The target is a tetratricopeptide repeat protein from a dinoflagellate, and the chain shown may be only one domain of it: MLYTDYGFTLVALGRFEEAVGPLQQGLTRNAAVPHAQNALGYAFANMQMLQEAQDAFAQGLEYDPENPLIWSNLAVVWMAAGAFQQAAQGLEKALALETGP

The starting binder is an antibody Fv, a VH paired with a VL: VH: DVQLQESGPSLVKPSQTLSLTCSVTGDSITNQYWSWIRKFPGNRLEYMGFVSSKGKTYYNPSLKSRISITRDTSKNQYYLDLNSVTTEDTATYYCANLNLKYWGQGTLVTVSA VL: DIVLTQSPATLSVTPGNSVSLSCRASQSVIFFLHWYQQKSHESPRLLIKYGDKLESGIPSRFSGSGSGTDFTLSINSVETEDFGMYFCQQSFDYPYTFGGGTKLEIK

The predicted pose of the binder on its target:
Amino acid sequence: MLYTDYGFTLVALGRFEEAVGPLQQGLTRNAAVPHAQNALGYAFANMQMLQEAQDAFAQGLEYDPENPLIWSNLAVVWMAAGAFQQAAQGLEKALALETGP
Amino acid sequence: DVQLQESGPSLVKPSQTLSLTCSVTGDSITNQYWSWIRKFPGNRLEYMGFVSSKGKTYYNPSLKSRISITRDTSKNQYYLDLNSVTTEDTATYYCANLNLKYWGQGTLVTVSA
Amino acid sequence: DIVLTQSPATLSVTPGNSVSLSCRASQSVIFFLHWYQQKSHESPRLLIKYGDKLESGIPSRFSGSGSGTDFTLSINSVETEDFGMYFCQQSFDYPYTFGGGTKLEIK
Repeated sequence: MLYTDYGFTLVALGRFEEAVGPLQQGLTRNAAVPHAQNALGYAFANMQMLQEAQDAFAQGLEYDPENPLIWSNLAVVWMAAGAFQQAAQGLEKALALETGP
Repeated sequence: DVQLQESGPSLVKPSQTLSLTCSVTGDSITNQYWSWIRKFPGNRLEYMGFVSSKGKTYYNPSLKSRISITRDTSKNQYYLDLNSVTTEDTATYYCANLNLKYWGQGTLVTVSA
Repeated sequence: DIVLTQSPATLSVTPGNSVSLSCRASQSVIFFLHWYQQKSHESPRLLIKYGDKLESGIPSRFSGSGSGTDFTLSINSVETEDFGMYFCQQSFDYPYTFGGGTKLEIK
């Protein structure tokens, strides 16, 4: 918890390289923290580490598959990688989750 | 070291409710999503549904009117109730976490008159 | 529902040879496709997640490839302990679904 909170704060401050260590350490202790997986993915994406970002966001979806923010962030990574069909699928998923029934 | 263990009756009569318990050790059930899966004779697997870390449920539409998944956070257990069973519900029932990394041993439930 | 079609249904192999198992999805699951092994009287065991990510503790003779609709599980130099059922499973959309399985048996 404390490691993930510290990492999240570093991400909010835009200190992405510094955030990776604390986020990974917190996730090693408890992988079931989807907002930490999302923060880690966001940090990797801002560091142009697209594969690592994709992996972190996918891990977040394992624990919170109905998180529209994670789906949309994953779609942004796919757009940056030129995977436009996958990005469209991800954005459609995120929109469906936000609009709900 | 998450471990899951199914418990409940091995024989249920048609039209009754099949009720199973999954006991979870090594993690709090409030930390993950938890699933029920069944395997029919002939090796067909069906994902039945889950309960979220916050207690929200999802049920496979094929079962929606008959299935209930509940939990007791004080006992670290979650439950399957399947109503109005028929012989077609004879299967081995597994509890597992959402990403299907941790599985219980499975329990065979036979539905027979 | 997303249908996963596994082929072949049964695959006979002499230990030491290599095999490939196919899983085809009725629509794209991107990389949200996972592979499991189930031996007699045991629970399923996760082998590969997200198409090609080897799960910790799984021997390196197992590998996965593919994305979208076509996925492959490969076993290099099959060992006697590898015989059993293999299932693919998608986690892209509800309901999550499994393939019908491939039985790997000794030739």

Residues are numbered sequentially along each chain. The site lies mostly on the target's helices, with some loop residues at its edge. In the starting design, VH sits over the target's Y63, D64, P65 and E66, and also reaches E62. VL covers a broader, greasier patch that includes the target's A58, L61, W71 and W78, bordered by polar and charged residues such as D55, Q89 and K93.

Every structure and every outcome here is computed; nobody has measured binding, so each effect is a prediction. Each trial is compared with the template, the best design so far, which at first is the starting binder.

## Trial 1: VH 33 and VL 31

Does changing Y to V at position 33 of VH, together with F to I at position 31 of VL, make this binder stickier to the target?

Yes, it is predicted to be stickier, and both swaps join the template. In VH, Y33 lies against the target's Y63, D64 and P65 and hydrogen-bonds to D64; V33 keeps only Y63. In VL, F31 touches the target's Q54, A58 and W78, while I31 keeps only Q54. VL F32, unchanged, gains contact with W78. The direct contacts mostly shrink, so they don't explain the gain, and the two swaps can't be told apart.

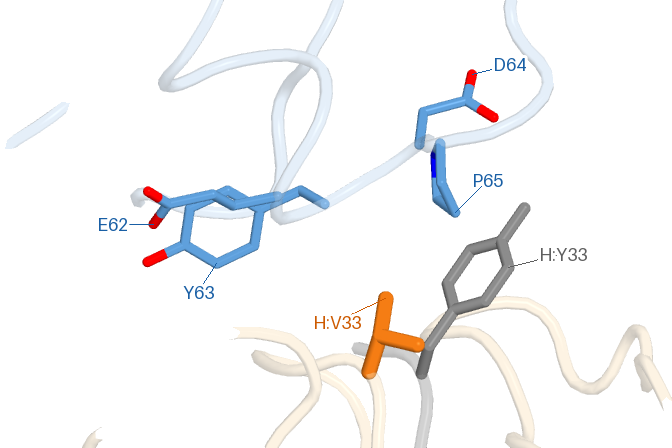
Y to V at position 33 of VH, with the old side chain gray, the new one orange and the target's E62, Y63, D64 and P65 blue. Throughout, dashed lines are the polar contacts of just the one model drawn; the description keeps to bonds found in a majority of the models.

## Trial 2: VL 49 and VL 93

Is the binding of the binder to the target lower or higher after K to Q at position 49 and D to E at position 93, both in VL?

Lower, by prediction, so the template stays as it is. K49 forms a salt bridge with the target's E62, and Q49 replaces it with a hydrogen bond. D93 forms a salt bridge with the target's K93; E93 has the same charge but is longer, and hardly meets K93 at all. Weaker charge pairing at both places is a likely reason, though the shares of the two swaps are unknown.

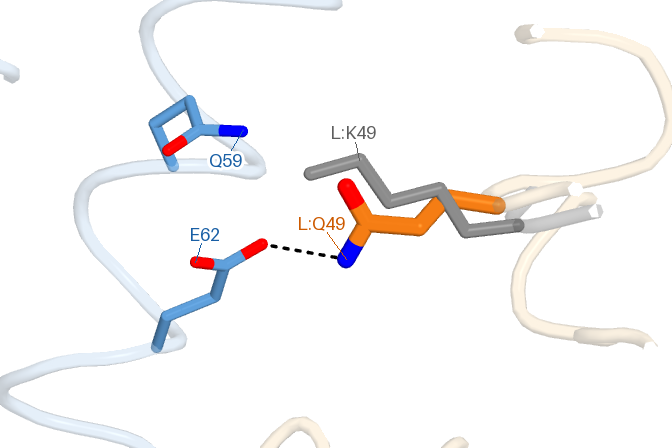
K to Q at position 49 of VL, with the target's Q59 and E62.

## Trial 3: VH 31

Is complex formation with the target favoured or disfavoured by N to F at position 31 of VH?

Neither; formation is predicted to be essentially unaffected, and the template keeps N31. That asparagine has only marginal contact with the target's A32 and Y63. F31 settles against A32, but alanine is small, so it may offer the large ring little to hold.

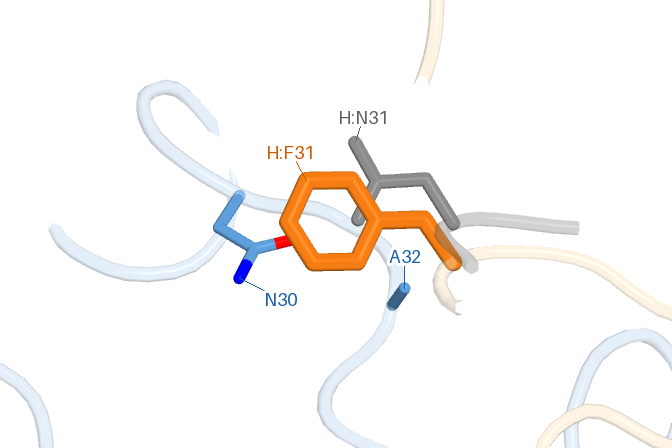
N to F at position 31 of VH, with the target's N30 and A32.

## Trial 4: VH 58

Does Y to R at position 58 of VH make this binder stickier to the target?

Yes, stickier, according to the prediction, and R58 enters the template. Y58 has no steady contact with the target. R58 lies along the target's E66 and forms a salt bridge with it. This swap is made alone, so the gain belongs to it, and the pairing of opposite charges is the probable cause.

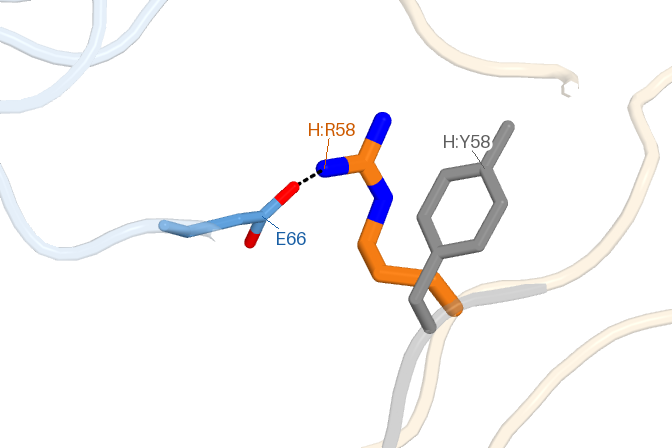
Y to R at position 58 of VH, with the target's E66.

## Trial 5: VL 50

Is the binding of the binder to the target lower or higher after Y to W at position 50 of VL?

Neither; the predicted binding is about the same, and Y50 stays in the template. Y50 touches the target's A58 and E62, and its side chain hydrogen-bonds to E62 and to the backbone of A58. W50 gives up both hydrogen bonds but spreads over D55, A58 and Q59. The wider aromatic contact may make up for the lost polar ones.

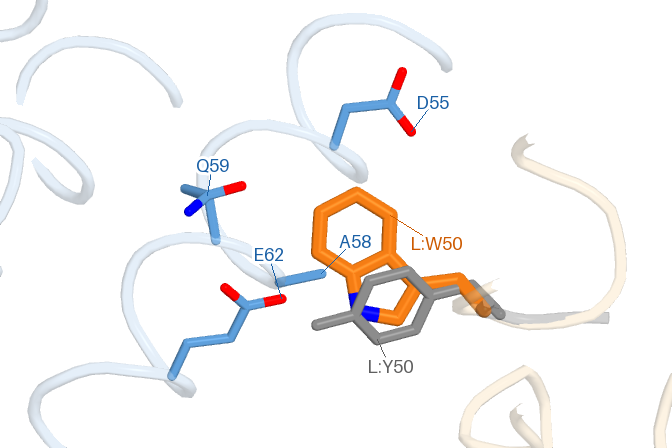
Y to W at position 50 of VL, with the target's D55, A58, Q59 and E62.

## Trial 6: VL 30 and VL 31

Is complex formation with the target favoured or disfavoured by I to R at position 30 and I to P at position 31, both in VL?

Strongly disfavoured, the prediction says, and the template is unchanged. I30 nestles among the target's W78, Q86 and Q89. R30 has only hydrogen bonds to Q86, one of them from its backbone. P31 still touches Q54, as I31 does. Nearby, VL S28 loses its hydrogen bonds to Q89, while F32 gains contact with L74. Trading a greasy side chain for a charged one beside W78 probably hurts, but P31 may share the blame.

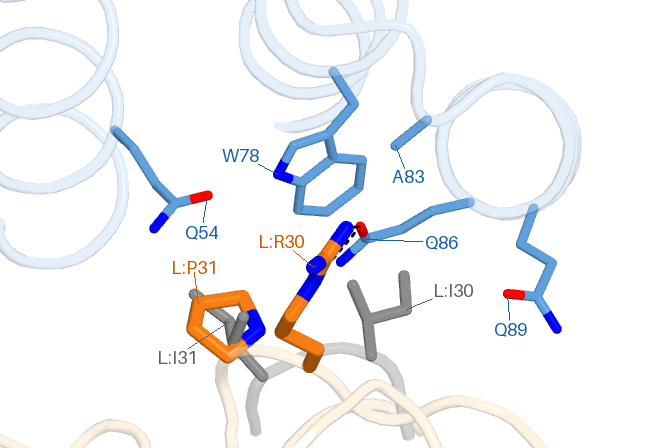
I to R at position 30 and I to P at position 31 of VL, with the target's Q54, W78, A83, Q86 and Q89.

## Trial 7: VH 32

Does Q to W at position 32 of VH make this binder stickier to the target?

No, it is predicted to be less sticky, and Q32 remains in the template. Both side chains rest against the same target residue, Y63. The listed contacts therefore don't explain the loss; they show only that a bigger aromatic surface next to a tyrosine is no guarantee of a gain.

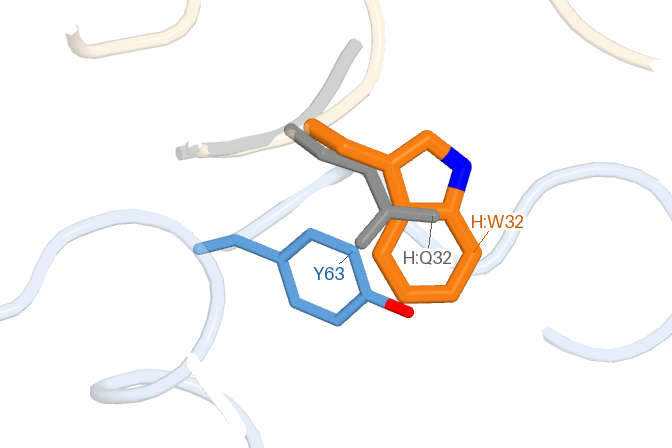
Q to W at position 32 of VH, with the target's Y63.

## Trial 8: VL 31 and VL 96

Is the binding of the binder to the target lower or higher after I to L at position 31 and Y to F at position 96, both in VL?

Much lower, by prediction, and neither swap is kept. Yet the contacts hardly move: L31 touches the target's Q54 just as I31 does, and residue 96 is only marginally near P65 with either side chain. Nothing in these contacts accounts for so large a drop, and the pair leaves open which swap matters.

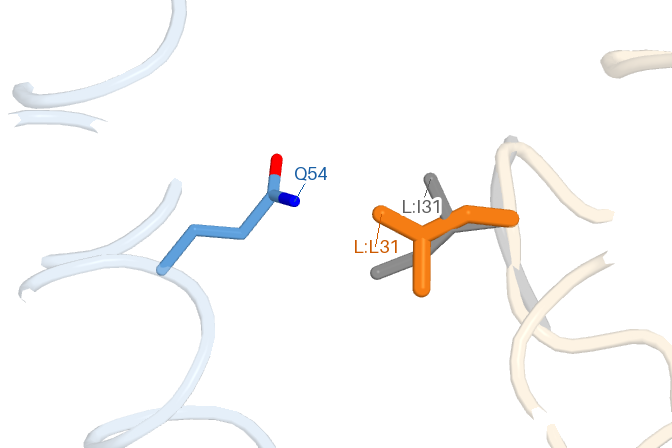
I to L at position 31 of VL, with the target's Q54.

## Trial 9: VL 31 and VL 92

Is complex formation with the target favoured or disfavoured by I to F at position 31 and F to V at position 92, both in VL?

Disfavoured, as predicted, so the template holds. F31 brings back the starting residue and touches the target's A58 and W78 as well as Q54. V92 keeps the backbone hydrogen bond to K93 but loses F92's contact with W71. Losing an aromatic side chain next to a tryptophan is a plausible reason, though the return of F31 may also contribute.

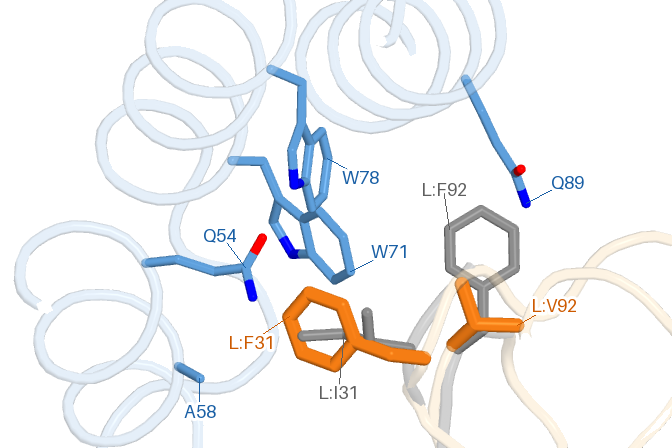
I to F at position 31 and F to V at position 92 of VL, with the target's Q54, A58, W71, W78 and Q89.

## Trial 10: VH 58 and VH 98

Does R to Y at position 58 together with L to N at position 98, both in VH, make this binder stickier to the target?

No, it is predicted to be far less sticky, and the template keeps R58 and L98. Y58 undoes the swap of trial 4, and the salt bridge with the target's E66 goes with it. L98 sits against E62 and P65, whereas N98 scarcely reaches either. VH F50 also loses its contact with P65. A lost charge pair and a polar side chain in a greasy spot probably both cost something, in unknown proportion.

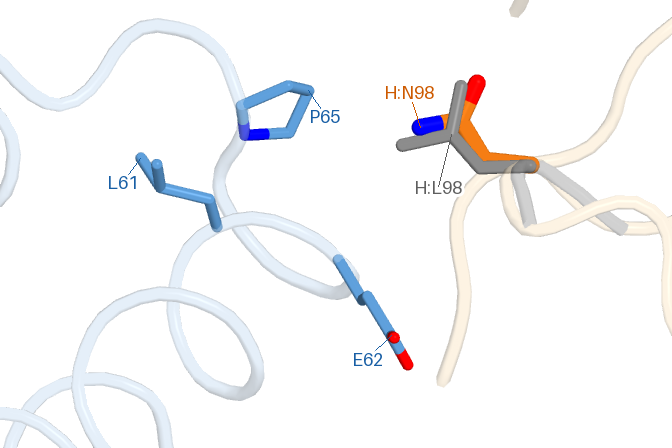
L to N at position 98 of VH, with the target's L61, E62 and P65.

## Trial 11: VH 99

Is the binding of the binder to the target lower or higher after N to G at position 99 of VH?

Neither; it is predicted to be essentially the same, and N99 stays. N99 touches the target's E62 and hydrogen-bonds to it. G99, with no side chain to offer, has little contact there. That suggests this hydrogen bond contributes little overall.

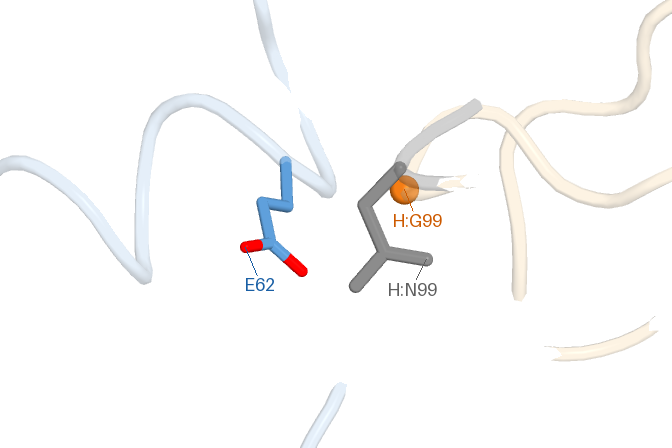
N to G at position 99 of VH, with the target's E62.

## Trial 12: VH 53 and VL 94

Is complex formation with the target favoured or disfavoured by S to Q at position 53 of VH and Y to T at position 94 of VL?

Favoured, by prediction, and both swaps join the template. S53 is only marginally near the target's Y63, while the longer Q53 hydrogen-bonds through its side chain to the backbone of A32. In VL, residue 94 has slight contact at most, before and after. Elsewhere VH Q32 loses Y63, and R58 no longer lies along E66. The new hydrogen bond is the likeliest source of the gain, but the swaps are not separated.

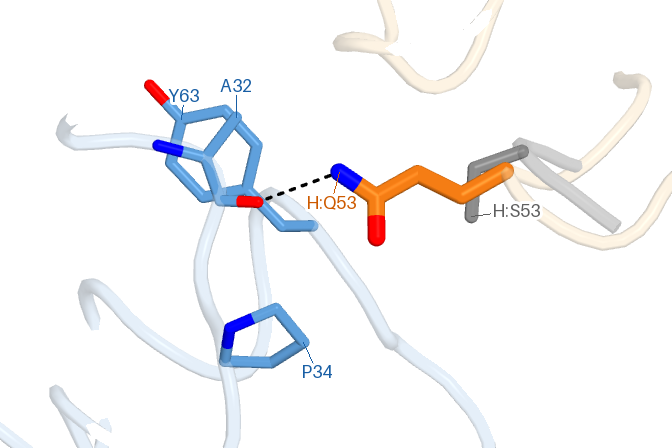
S to Q at position 53 of VH, with the target's A32, P34 and Y63.

## Trial 13: VH 50 and VL 93

Does F to G at position 50 of VH, together with D to S at position 93 of VL, make this binder stickier to the target?

No, far less sticky, the prediction says, and the template is unchanged. F50 lies against the target's P65 and E66; G50 has no steady contact. D93 forms a salt bridge with K93, which the uncharged S93 cannot do. VH Q32 regains Y63, evidently not enough to compensate. Lost greasy surface and lost charge pairing both fit the drop, and their shares are unknown.

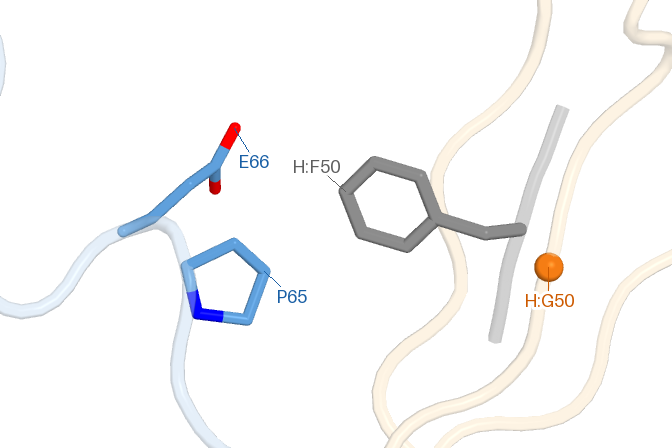
F to G at position 50 of VH, with the target's P65 and E66.

## Trial 14: VL 50

Is the binding of the binder to the target lower or higher after Y to W at position 50 of VL, now tried in the newer template?

Neither; the two are predicted to bind about equally, and Y50 stays. As in trial 5, the tyrosine's hydrogen bonds to the target's E62 and the backbone of A58 disappear, and W50 rests on A58, Q59 and E62. Again, broad aromatic contact seems able to stand in for them.

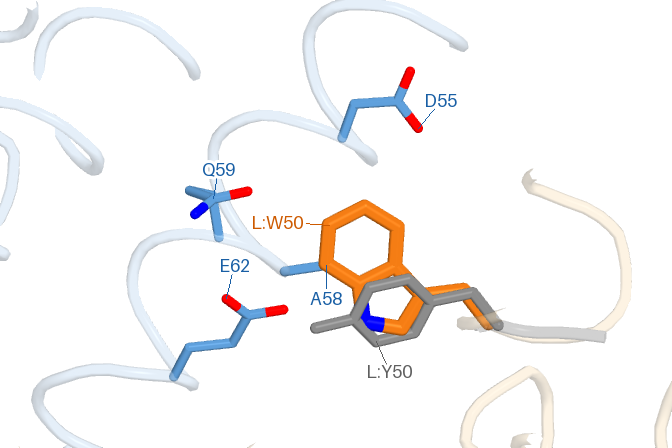
Y to W at position 50 of VL, with the target's D55, A58, Q59 and E62.

## Trial 15: VH 31

Is complex formation with the target favoured or disfavoured by N to R at position 31 of VH?

Neither; the prediction shows formation essentially unaffected, and N31 is kept. Both residues touch the target's A32. R31 adds a hydrogen bond to N30, and VH Q53 gains contact with Y63. The charge of R31 finds no acidic partner here, which may be why the extra contacts bring no clear benefit.

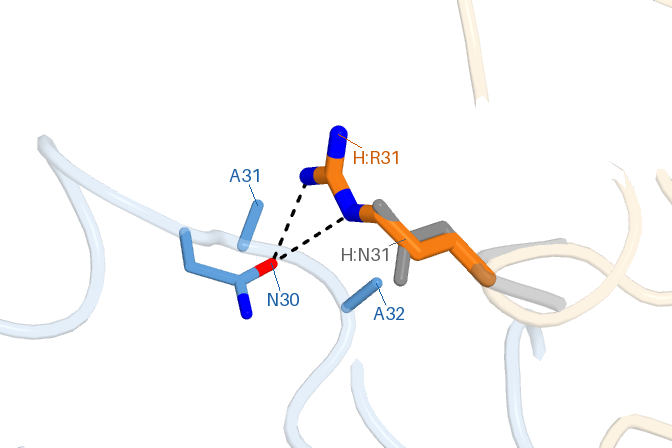
N to R at position 31 of VH, with the target's N30, A31 and A32.

## Trial 16: VH 50 and VL 96

Does F to Y at position 50 of VH, together with Y to F at position 96 of VL, make this binder stickier to the target?

No, it is predicted to be about equally sticky, and the template stays put. Y50 keeps F50's contact with the target's P65 and hydrogen-bonds to E66, while VH K56 gains a salt bridge with E66. F96 loses what little contact Y96 has with P65. Keeping an aromatic ring at VH 50 may be what preserves binding in the model.

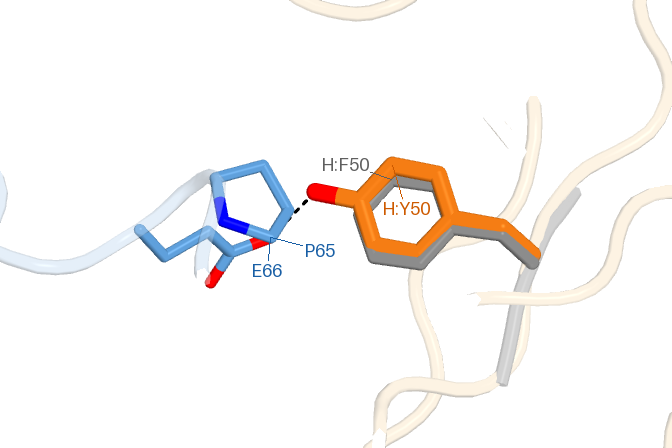
F to Y at position 50 of VH, with the target's P65 and E66.

## Trial 17: VH 31 and VL 30

Is the binding of the binder to the target lower or higher after N to V at position 31 of VH and I to G at position 30 of VL?

Lower, by prediction, and neither swap is kept. V31 has only marginal contact with the target's A32 and Y63. G30 loses I30's greasy contact with W78, Q86 and Q89, keeping just a backbone hydrogen bond to Q86, and VL S28 loses its backbone hydrogen bond to Q89. New contacts from VH Q32 and Q53 to Y63, and from VL F32 to L74, don't rescue it. The missing side chain at VL 30 is the likelier cause, since other swaps at VH 31 change little.

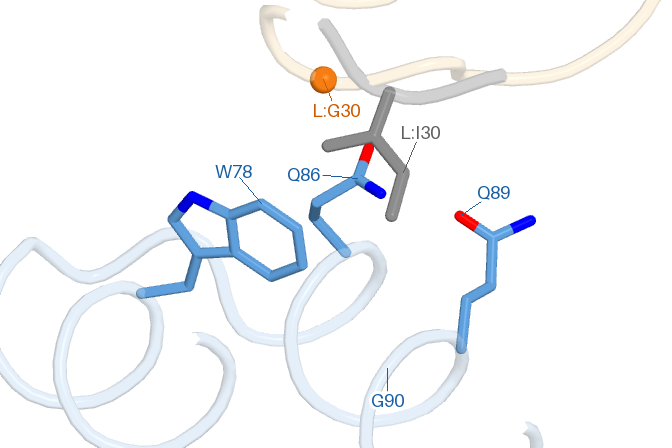
I to G at position 30 of VL, with the target's W78, Q86, Q89 and G90.

## Trial 18: VL 30 and VL 50

Is complex formation with the target favoured or disfavoured by I to V at position 30 and Y to I at position 50, both in VL?

Disfavoured, according to the prediction, and the template stands. V30 still touches the target's W78, Q86 and Q89. I50 loses both of Y50's hydrogen bonds and has only slight contact with A58. Since W50 also lacks those bonds without a penalty, the lost aromatic surface is the better guess, though V30 is not cleared.

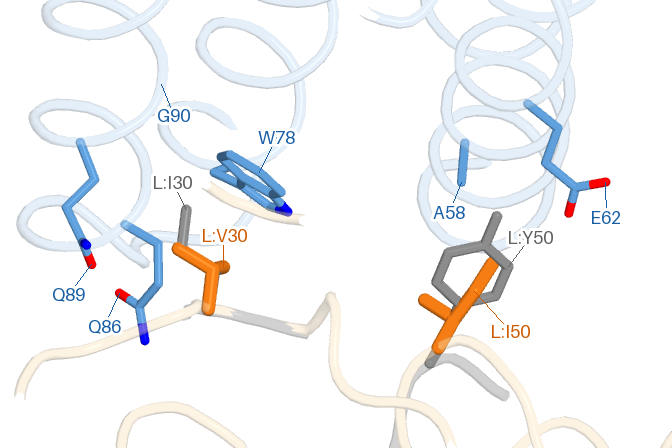
I to V at position 30 and Y to I at position 50 of VL, with the target's A58, E62, W78, Q86, Q89 and G90.

## What this target wants from a binder

The overall best is the template set in trial 12. It carries V33, Q53 and R58 in VH and I31 and T94 in VL, and is predicted to bind far better than the start, with a confident modelled interface: VH: DVQLQESGPSLVKPSQTLSLTCSVTGDSITNQVWSWIRKFPGNRLEYMGFVSQKGKTRYNPSLKSRISITRDTSKNQYYLDLNSVTTEDTATYYCANLNLKYWGQGTLVTVSA VL: DIVLTQSPATLSVTPGNSVSLSCRASQSVIIFLHWYQQKSHESPRLLIKYGDKLESGIPSRFSGSGSGTDFTLSINSVETEDFGMYFCQQSFDTPYTFGGGTKLEIK

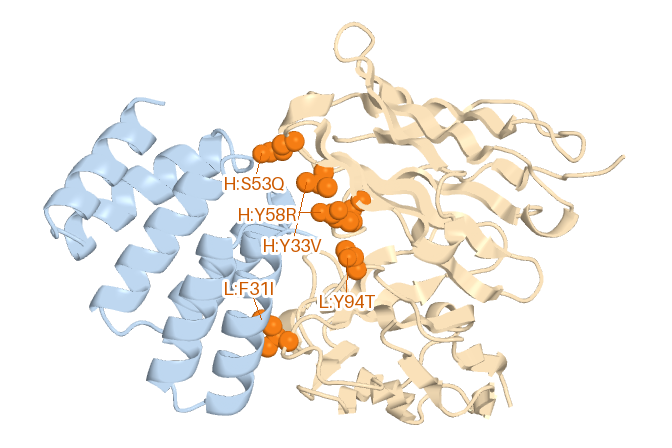
The whole final complex, with the target pale blue, the binder pale orange and the side chains that differ from the start shown as orange spheres.

The predictions favor a binder that meets greasy patches with greasy side chains and charges with opposite charges. The clearest single lesson is at VH 58, where arginine answers the target's E66. VH 50 appears to want an aromatic ring over P65, and VH 98 a greasy side chain; glycine and asparagine there appear in large losses, each alongside another swap. At VH 53, glutamine reaching the backbone of A32 looks helpful, and at VH 32 tryptophan is best avoided.

In VL, position 30 seems to want a greasy side chain beside W78, Q86 and Q89, not arginine or glycine. Position 50 accepts tyrosine or tryptophan, while isoleucine is suspect. F92 against W71, D93 opposite K93 and K49 opposite E62 look worth keeping, though each was changed only alongside another swap. Isoleucine at position 31 belongs to the best design, yet the contacts don't show why its replacements fare worse. VH 31 and VH 99 look tolerant, which makes them poor places to seek large gains.